The target is Bifunctional nuclease family protein, from an Elusimicrobiota bacterium.

Target sequence: MAVETRIYSLANVGGQAVLVLEEVNGPRLLPVWIGLYEGGSIGMALAGQKFPRPLTHDLLLDALEKLGATLDKVVITELKDSTFFAEVHLARPVGPLVLDARPSDSIALAVRRNRPIFVAEAVFEACPPLLKPISDEEVEDFKKKLDTMTPEDFFRDLKKKGDAPGDSGSDAP

Starting nanobody, the binder: QVQLQESGGGLVQPGGSLRLSCAASGTYIGVIDVGWYRQAPGKERELVASIFSLGGKKYAESVEGRFTISRDNVKNTLYLQMNSLKPEDTAMYYCRDEFTESWGQGTQVTVSS

Computed backbone of the complex, before any changes:
């Protein structure tokens, strides 16, 4: 079972991007540590920025579409050893296709085609609970937490199994 | 490439009002923290006001109650409404994209009789 999410916040913490997803119909948040380039690519797509030359994510979508595939949805499917795994779901006349992807890349594609971003229930259940702040006091506390939060701090209960946290590309060294 | 373009500065008398604008491209201000800063001649650049992506606003004590920060996510534009201006508010005003840490070119505000 997966829930629809949207981008809630994109923060730069110590030179690393933190992408925060929020449930569309619920209070839960999911922080995903990604590269600054991928965060920038997502930000440009959200702004509707057009360039004279296609960026990598634009080129990938163009190639898929020219080969007869269209983006259906993306899903963050699993958290394993502090690494998030994602899938890019494509529709084709000959039948659906699913690609393995980093959450950052999958989200960059989804934003560019205005397609839904899902998070599997199991991913939320594997993470420490993080809820959307409601009061001014909660917002202030959350902002302080986010500004100082590291992947290691967030995944502390998982430290005994693994070392490097983040999205699937962010189990990066 | 992130670009931030400030406008709306000028010469105004004490007690007057100005509205500054910062048009952004290459970044989406609706999901990042953004802010206005100012720098008077011979002084360090200081925070004036911030909007946080998670909600909430912050103001320097010297401007609280007189300045209002806001944003229009459709236009991707950050605003600073400045009321009850004082000579001490004279400075070059800059907007900042806190995600990319990019600055605009600045717009001059001068408050004098």
């Amino acid at each position: 079972m997966a829930v629809e999410t949207r981008i809630y916040s994109l923060a730069n913490v110590g030179g690393q991007a933190v992408l925060v997803l929020e449930e569309v119909n619920g209070p839960r948040l999911l922080p995903v540590w990604i590269g600054l380039y991928e965060g920038g690519s997502i930000g440009m797509a959200l702004a509707g920025q057009k360039f004279p030359r296609p960026l990598t994510h634009d080129l990938l979508l163009d190639a898929l579409e020219k080969l007869g595939a269209t983006l259906d949805k993306v899903v963050i499917t699993e958290l394993k050893d502090s690494t998030f795994f994602a899938e890019v779901h494509l529709a084709r006349p000959v039948g659906p296709l699913v690609l393995d992807a980093r959450p950052s890349d999958s989200i960059a594609l989804a934003v560019r085609r205005n397609r839904p971003i899902f998070v599997a229930e199991a991913v939320f259940e594997a993470c420490p609970p993080l809820l959307k702040p409601i009061s001014d006091e909660e917002v202030e506390d959350f902002k302080k937490k986010l500004d100082t939060m590291t992947p290691e701090d967030f995944f502390r209960d998982l430290k005994k199994k693994g070392d490097a946290p983040g999205d699937s590309g962010s189990d990066a060294p | 490439q992130v670009q931030l373009q400030e406008s709306g500065g000028g010469l105004v008398q004490p007690g007057g009002s100005l509205r500054l604008s910062c048009a952004a491209s290459g970044t989406y201000i609706g999901v990042i923290d953004v802010g206005w800063y100012r720098q008077a001649p011979g002084k360090e650049r200081e925070l004036v006001a911030s909007i946080f992506s998670l909600g909430g606003k912050k103001y320097a004590e010297s401007v609280e109650g007189r300045f209002t920060i806001s944003r229009d996510n459709v236009k991707n534009t950050l605003y600073l409404q400045m009321n009850s201006l004082k000579p001490e508010d004279t400075a070059m005003y800059y907007c900042r994209d806190e995600f990319t840490e990019s600055w605009g070119q600045g717009t001059q505000v001068t408050v004098s009789s």

Nothing here has been measured in a laboratory: structures and outcomes alike are computed, each effect being called from how a structure prediction model rates the interface. Residues are numbered sequentially along each chain, and "the reference" is always the best design so far, at first the starting one.

Problem: F99 sits in the binder's CDR3, packed among the target's L10, A11, N12, A17, L36 and G39, while its backbone hydrogen-bonds to N12. Report the expected binding outcome of F99D relative to the reference.

Solution: Likely impaired, and by a wide margin. The model no longer places D99 with any confidence. A small, charged side chain is probably a poor replacement for a ring in such greasy surroundings. The reference stays.

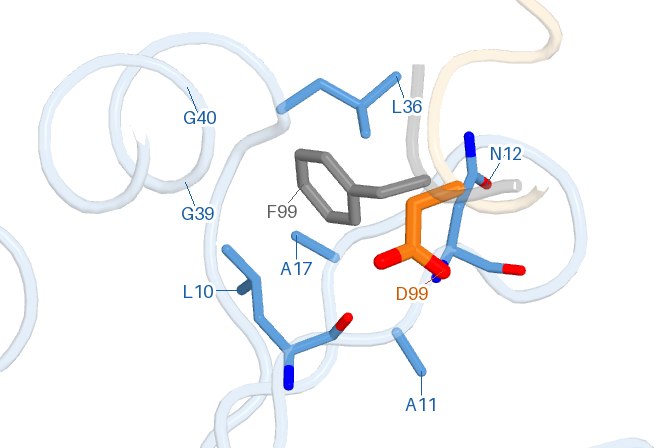
F99D laid onto the earlier design's pose, with the old side chain gray, the new one orange and target residues including L10, L36 and G39 blue. The close-ups each come from a single predicted structure, whose polar contacts are dashed; the text follows the consensus of the predictions, so the two can differ.

Problem: Two CDR1 residues change together. V31 packs on the target's I7 and L46 and pairs backbone to backbone with L10; D33 forms a salt bridge with K143. If I introduce V31R and D33L, does predicted binding go down?

Solution: Yes, it drops a long way, and neither new residue settles into a trustworthy position. D33L removes the negative charge that K143 pairs with, which may hurt, but the mutant cannot say which swap costs more. The reference is unchanged.

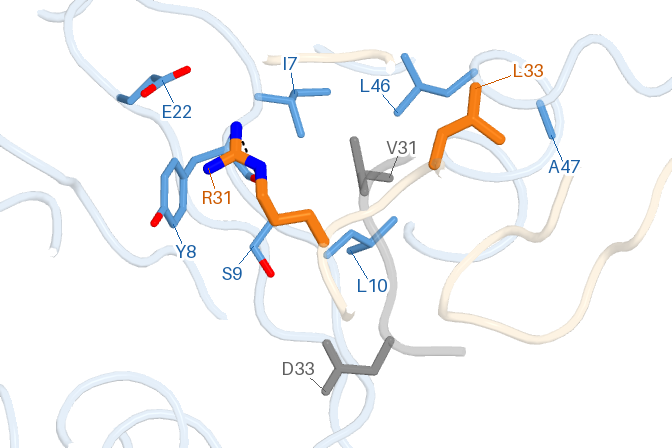
V31R and D33L, shown with target residues including I7, L10 and L46.

Problem: Now V31 changes alone, to another uncharged side chain. It still touches I7 and L46 and still pairs with L10 through the backbone. Does V31M disrupt the binder's modelled association with the target?

Solution: Yes, association is predicted to be severely disrupted, and M31 has no reliable placement. Methionine is greasy too, so the likelier trouble is its greater length where compact valine fits. V31 remains.

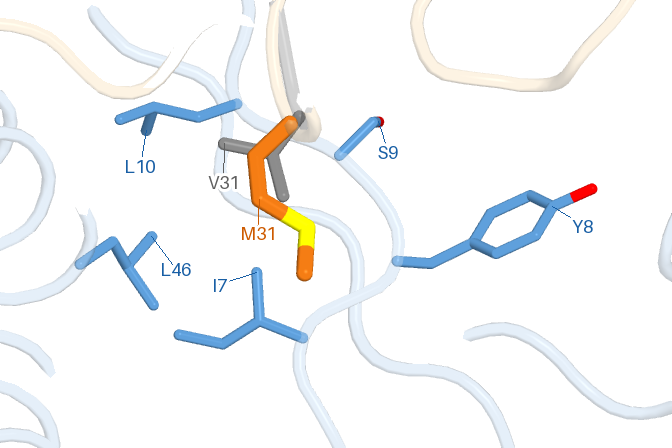
V31M, shown with target residues I7, Y8, S9, L10 and L46.

Problem: Y28, also in CDR1, lies against the target's L46 and A47. Could Y28E weaken the predicted interaction with the target?

Solution: Yes, it likely weakens it, clearly though not drastically. E28 still reaches L46 and A47, and the binder's L54 even picks up V139. What is gone is the aromatic ring, and a charged chain is probably a poorer partner for two greasy residues. The mutant is set aside.

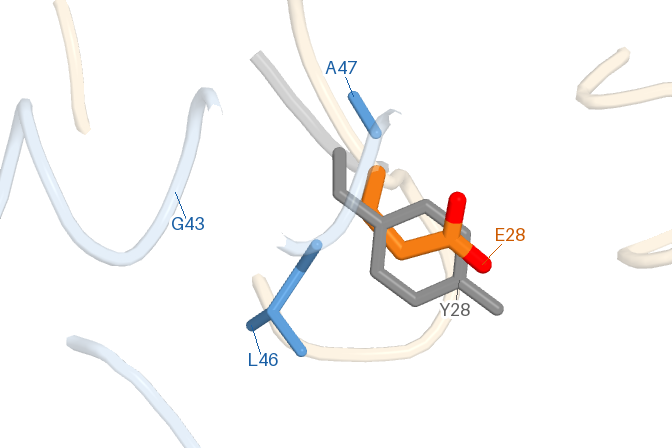
Y28E, shown with target residues G43, L46 and A47.

Problem: Back to CDR3, where F99 fills a site lined by L10, A11, N12, A17, L36 and G39. Leucine keeps the greasy character but gives up the ring. Evaluate F99L: predicted better binder, worse binder, or equivalent?

Solution: Worse binder, by a large predicted margin. L99 keeps L10, A11, N12 and the backbone hydrogen bond to N12, but loses A17, L36 and G39. The smaller side chain probably leaves part of the site unfilled. F99 stays in the reference.

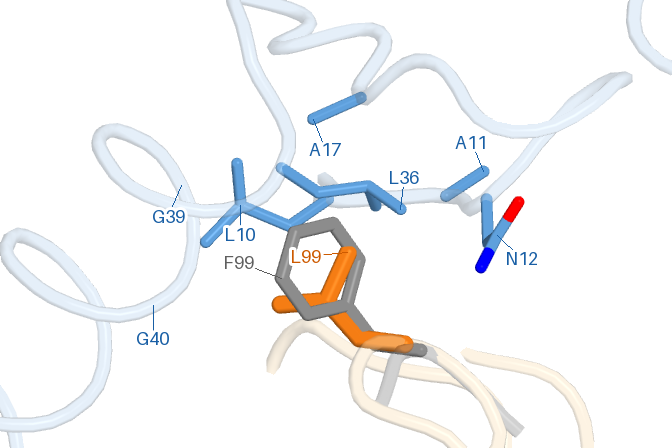
F99L, shown with target residues including L10, A17, L36 and G39.

Problem: G26, in CDR1, has no side chain; it meets the target only through a backbone hydrogen bond to Q49. Would the G26Y variant outcompete the reference for the target, as modelled?

Solution: Yes, plausibly it would, by a clear margin. Y26 keeps the backbone bond and now packs on Q49 and F51, while the binder's F52 gains V139. A ring near F51 probably adds contact surface that glycine cannot offer. G26Y is carried forward into the new reference.

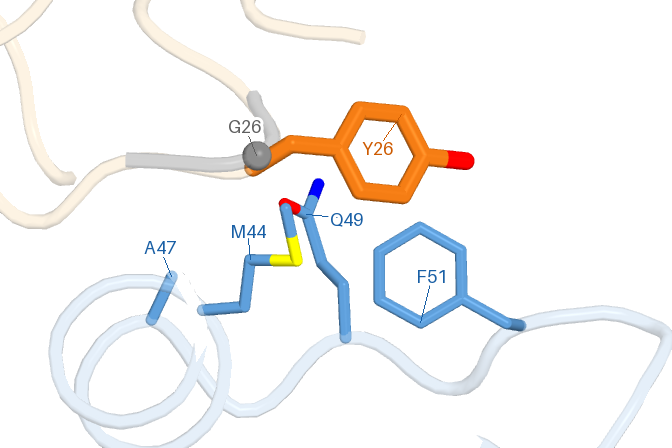
G26Y, shown with target residues M44, A47, Q49 and F51.

Problem: I32 in CDR1 packs on the target's L10. Report the expected binding outcome of I32R relative to the reference.

Solution: Likely impaired, and heavily. The model cannot position R32 convincingly. The inference is simple: a long, positively charged chain is a bad trade for a greasy one beside a leucine. I32 holds its place.

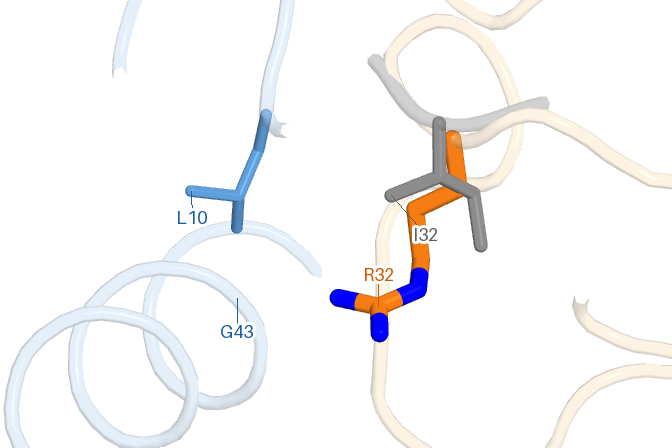
I32R laid onto the earlier design's pose, shown with target residues L10 and G43.

Problem: Y28 returns, still resting on L46 and A47, and this time the replacement is small and greasy. If I introduce Y28V, does predicted binding go down?

Solution: Yes, it drops steeply, with V28 left in no dependable position. Valine suits greasy neighbors, so polarity is not the obvious fault; the missing size and ring more likely are. The reference keeps Y28.

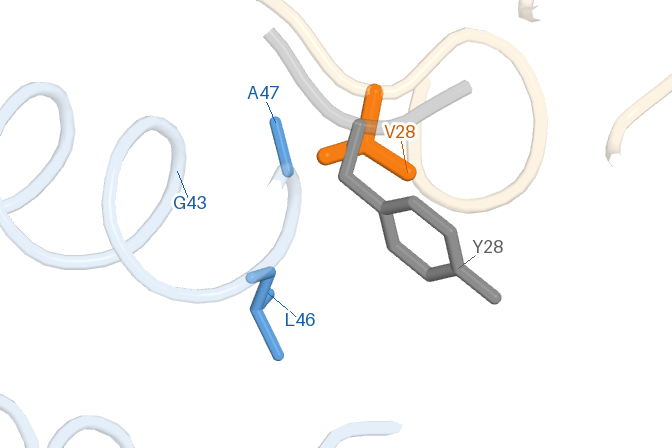
Y28V, shown with target residues G43, L46 and A47.

Problem: Two swaps arrive together. I32 touches L10; K57, in CDR2, has no steady contact with the target. Does the I32F and K57R pair disrupt the modelled association?

Solution: Yes, association is predicted to be strongly disrupted, despite new contacts. F32 reaches L10, G43 and L46, and R57 forms a salt bridge with the target's D136. Yet the whole pose shifts: Y26 leaves Q49 and F51 for A47, and Y28 loses A47. The larger ring at 32 may force that shift, but the pair leaves this unproven. Neither swap is kept.

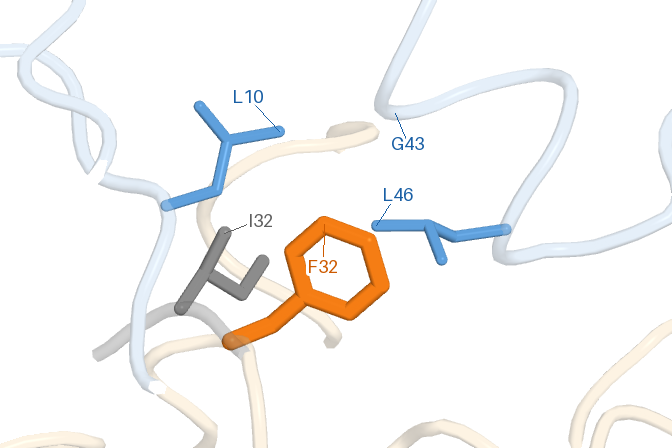
I32F, shown with target residues L10, G43 and L46.

Problem: D33 holds its salt bridge with K143, and L54, in CDR2, packs on the target's Y8, S9 and F142. Could D33G and L54R together weaken the predicted interaction?

Solution: Yes, they likely weaken it greatly, and neither residue can be placed with assurance. One swap removes a charge that K143 pairs with; the other puts a charge where a greasy chain lay. Either could be to blame, and the mutant does not separate them. The reference stands.

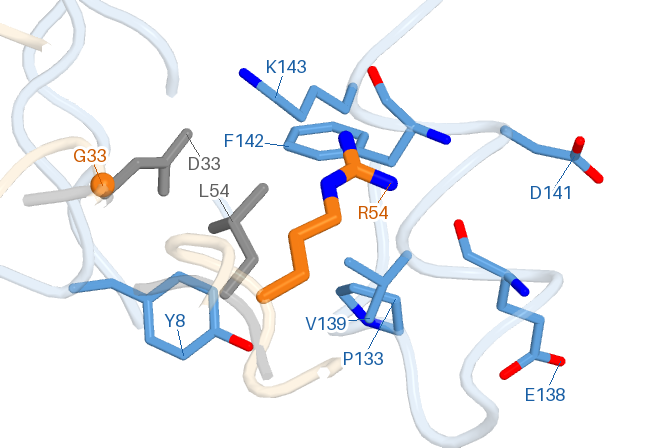
D33G and L54R laid onto the earlier design's pose, shown with target residues including Y8, F142 and K143.

Problem: T27, in CDR1, only grazes the target's G43 and A47. F52, in CDR2, packs on V139 and K143. Evaluate T27M with F52W: predicted better binder, worse binder, or equivalent?

Solution: Better binder, by a clear predicted margin. M27 now packs on G40 and G43, and W52 on E140 and K143. Around them, Y26 trades Q49 for M44, and Y28 gains a backbone-to-backbone hydrogen bond with G43. One blemish appears: D33 now sits near D147, a like charge. Larger side chains probably cover more of the target, though the credit cannot be divided. Both swaps join the reference.

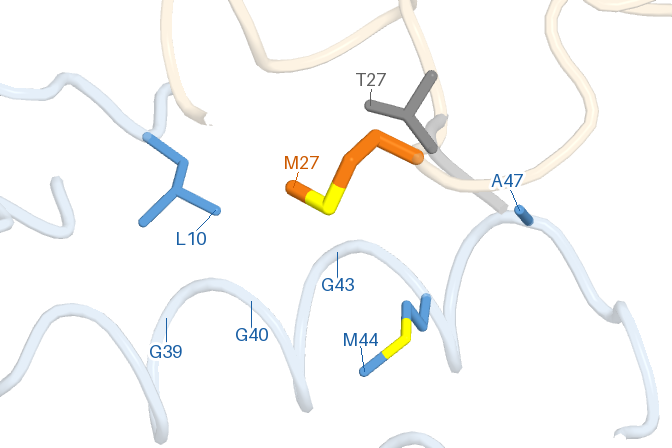
T27M, shown with target residues including G40, G43 and M44.

Problem: L54 packs on Y8 and F142. Isoleucine has the same number of atoms, only branched differently. Would the L54I variant outcompete the reference in the model?

Solution: Yes, plausibly it would, and clearly so. I54 keeps Y8 and F142, adds V139 and K143, and its backbone now hydrogen-bonds to Y8. Since size and greasiness barely change, the shape of the side chain is the likely difference. L54I enters the reference.

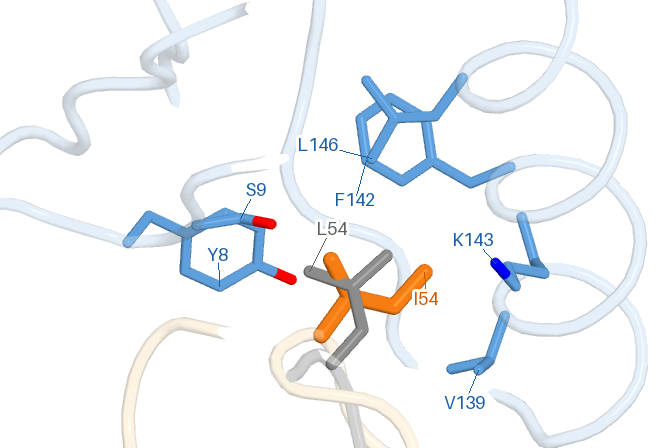
L54I, shown with target residues including Y8, V139, F142 and K143.

Problem: Y28 now packs on L46 and A47 and bonds through its backbone to G43. S53, in CDR2, packs on the target's S9 and hydrogen-bonds to it. Report the expected binding outcome of Y28W plus S53D relative to the reference.

Solution: Likely impaired, severely, with neither residue confidently placed. Tryptophan is bulkier than tyrosine and aspartate brings a charge, so either may disturb a close fit; the paired result cannot assign the fault. Y28 and S53 remain.

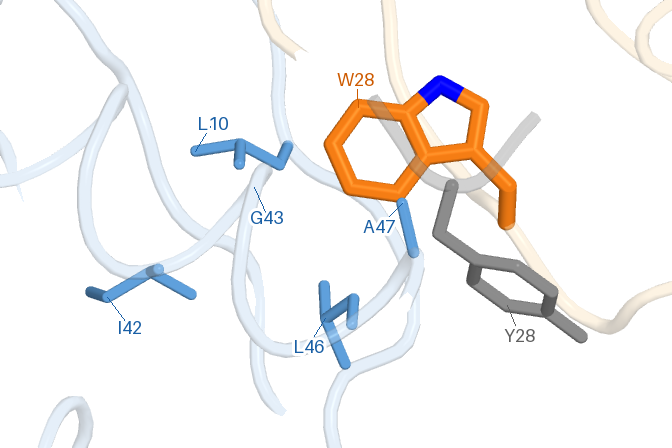
Y28W, shown with target residues including G43, L46 and A47.

Problem: F99 has already faced an acid and a smaller greasy chain. Now the ring gets larger. If I introduce F99W, does predicted binding go down?

Solution: Yes, it drops, plainly but less than in the most damaging mutants. Here the contacts offer no explanation: W99 keeps every partner of F99, including the backbone hydrogen bond to N12, and adds G40, while V31 gains L10. More contact does not guarantee a better prediction. F99 is retained.

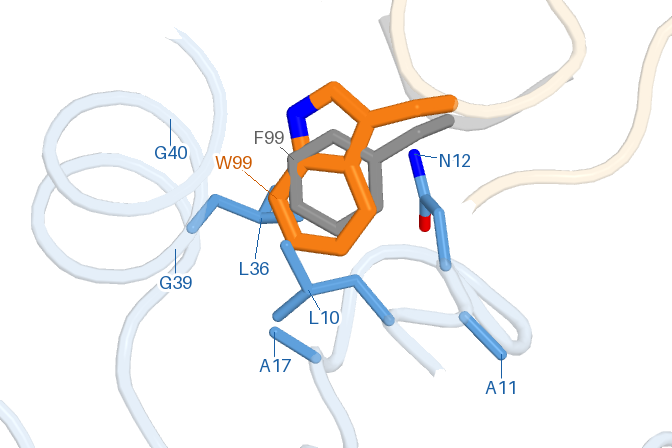
F99W, shown with target residues including L10, L36, G39 and G40.

Problem: Y28F removes only a hydroxyl group from a side chain resting on L46 and A47. D33N removes the charge from the residue that bridges to K143 and sits near D147. Does the pair disrupt the modelled association?

Solution: Yes, association is predicted to be badly disrupted. F28 still covers L46 and A47, but the backbone bond to G43 goes, as does I54's to Y8, and Y26 leaves M44. N33 hardly meets K143; being neutral, it cannot form a salt bridge, a likely part of the loss. The two swaps remain entangled, and the reference holds.

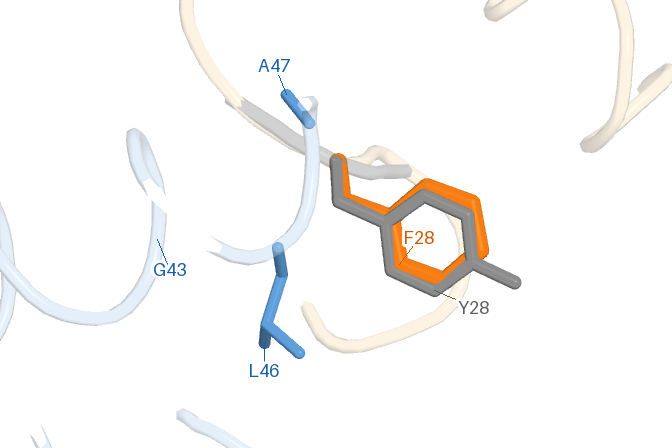
Y28F, shown with target residues G43, L46 and A47.

Problem: Y26, itself a swap carried forward earlier, now packs on M44 and F51. Could Y26E weaken the predicted interaction with the target?

Solution: Unlikely; it should stay similar. E26 makes only loose contact with G43, M44, A47, Q49 and F51, so the contacts alone would suggest a loss that the prediction does not show. Perhaps this position tolerates varied side chains. With no gain, Y26 stays in the reference.

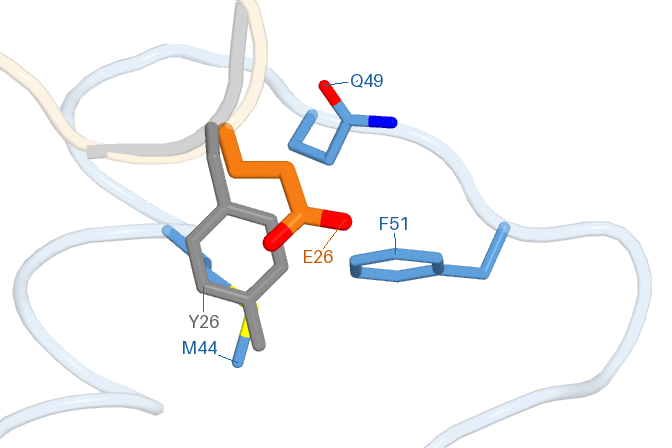
Y26E, shown with target residues M44, Q49 and F51.

Problem: V31 packs on I7 and L46 with its backbone paired to L10; I54 packs on Y8, V139, F142 and K143 and bonds to Y8 through its backbone. Evaluate V31H with I54L: predicted better binder, worse binder, or equivalent?

Solution: Worse binder, by a large predicted margin. H31 keeps I7 and the L10 pairing but loses L46; L54 loses K143 and the backbone bond to Y8. I54L simply reverses an earlier swap whose gain was clear but not large, so V31H probably adds harm of its own. Neither is adopted.

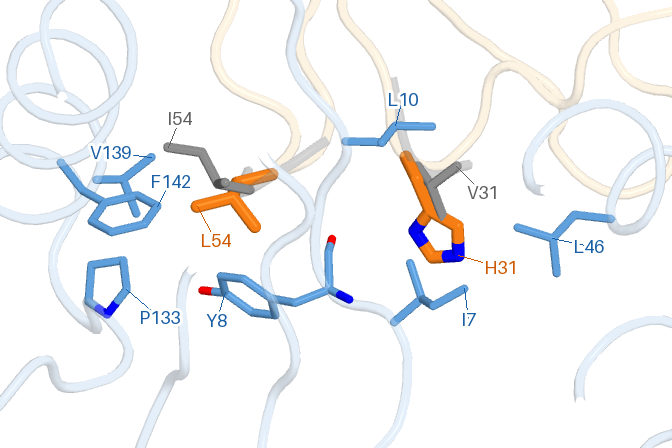
V31H and I54L, shown with target residues including I7, L46, Y8 and F142.

The best design overall is therefore the reference carrying G26Y, T27M, F52W and L54I, predicted to be far better than the start.

Final nanobody: QVQLQESGGGLVQPGGSLRLSCAASYMYIGVIDVGWYRQAPGKERELVASIWSIGGKKYAESVEGRFTISRDNVKNTLYLQMNSLKPEDTAMYYCRDEFTESWGQGTQVTVSS

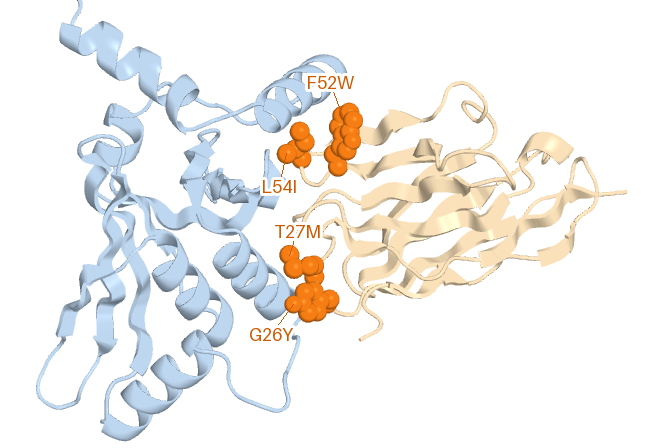
The whole final complex, target pale blue and binder pale orange, with the side chains that differ from the start as orange spheres.

So what does this target want from a binder, as far as the predictions go? They favor phenylalanine at 99, against L10, A11, N12, A17, L36 and G39: acid, leucine and tryptophan all score worse there. At 28 they favor tyrosine over L46 and A47; glutamate and valine each lose alone, while phenylalanine and tryptophan lose only in company, so their own cost is open. At 31 they favor compact valine, since methionine fails alone and arginine and histidine fail in pairs. At 32 they favor isoleucine beside L10 and disfavor arginine; phenylalanine is untested by itself.

Keep an acid at 33 to face K143: every mutant lacking it falls far, though always with a second swap. At 54, choose isoleucine over leucine for the patch around Y8 and F142. Keep serine at 53 near S9, with the doubt that its only replacement came paired. Methionine at 27 and tryptophan at 52 help as a pair. At 26, tyrosine improves on glycine, yet glutamate later matches it, so that position looks forgiving.

What to avoid, then? Charges placed against the greasy contacts, oversized side chains at 31, and the belief that a longer list of contacts always means a better predicted binder.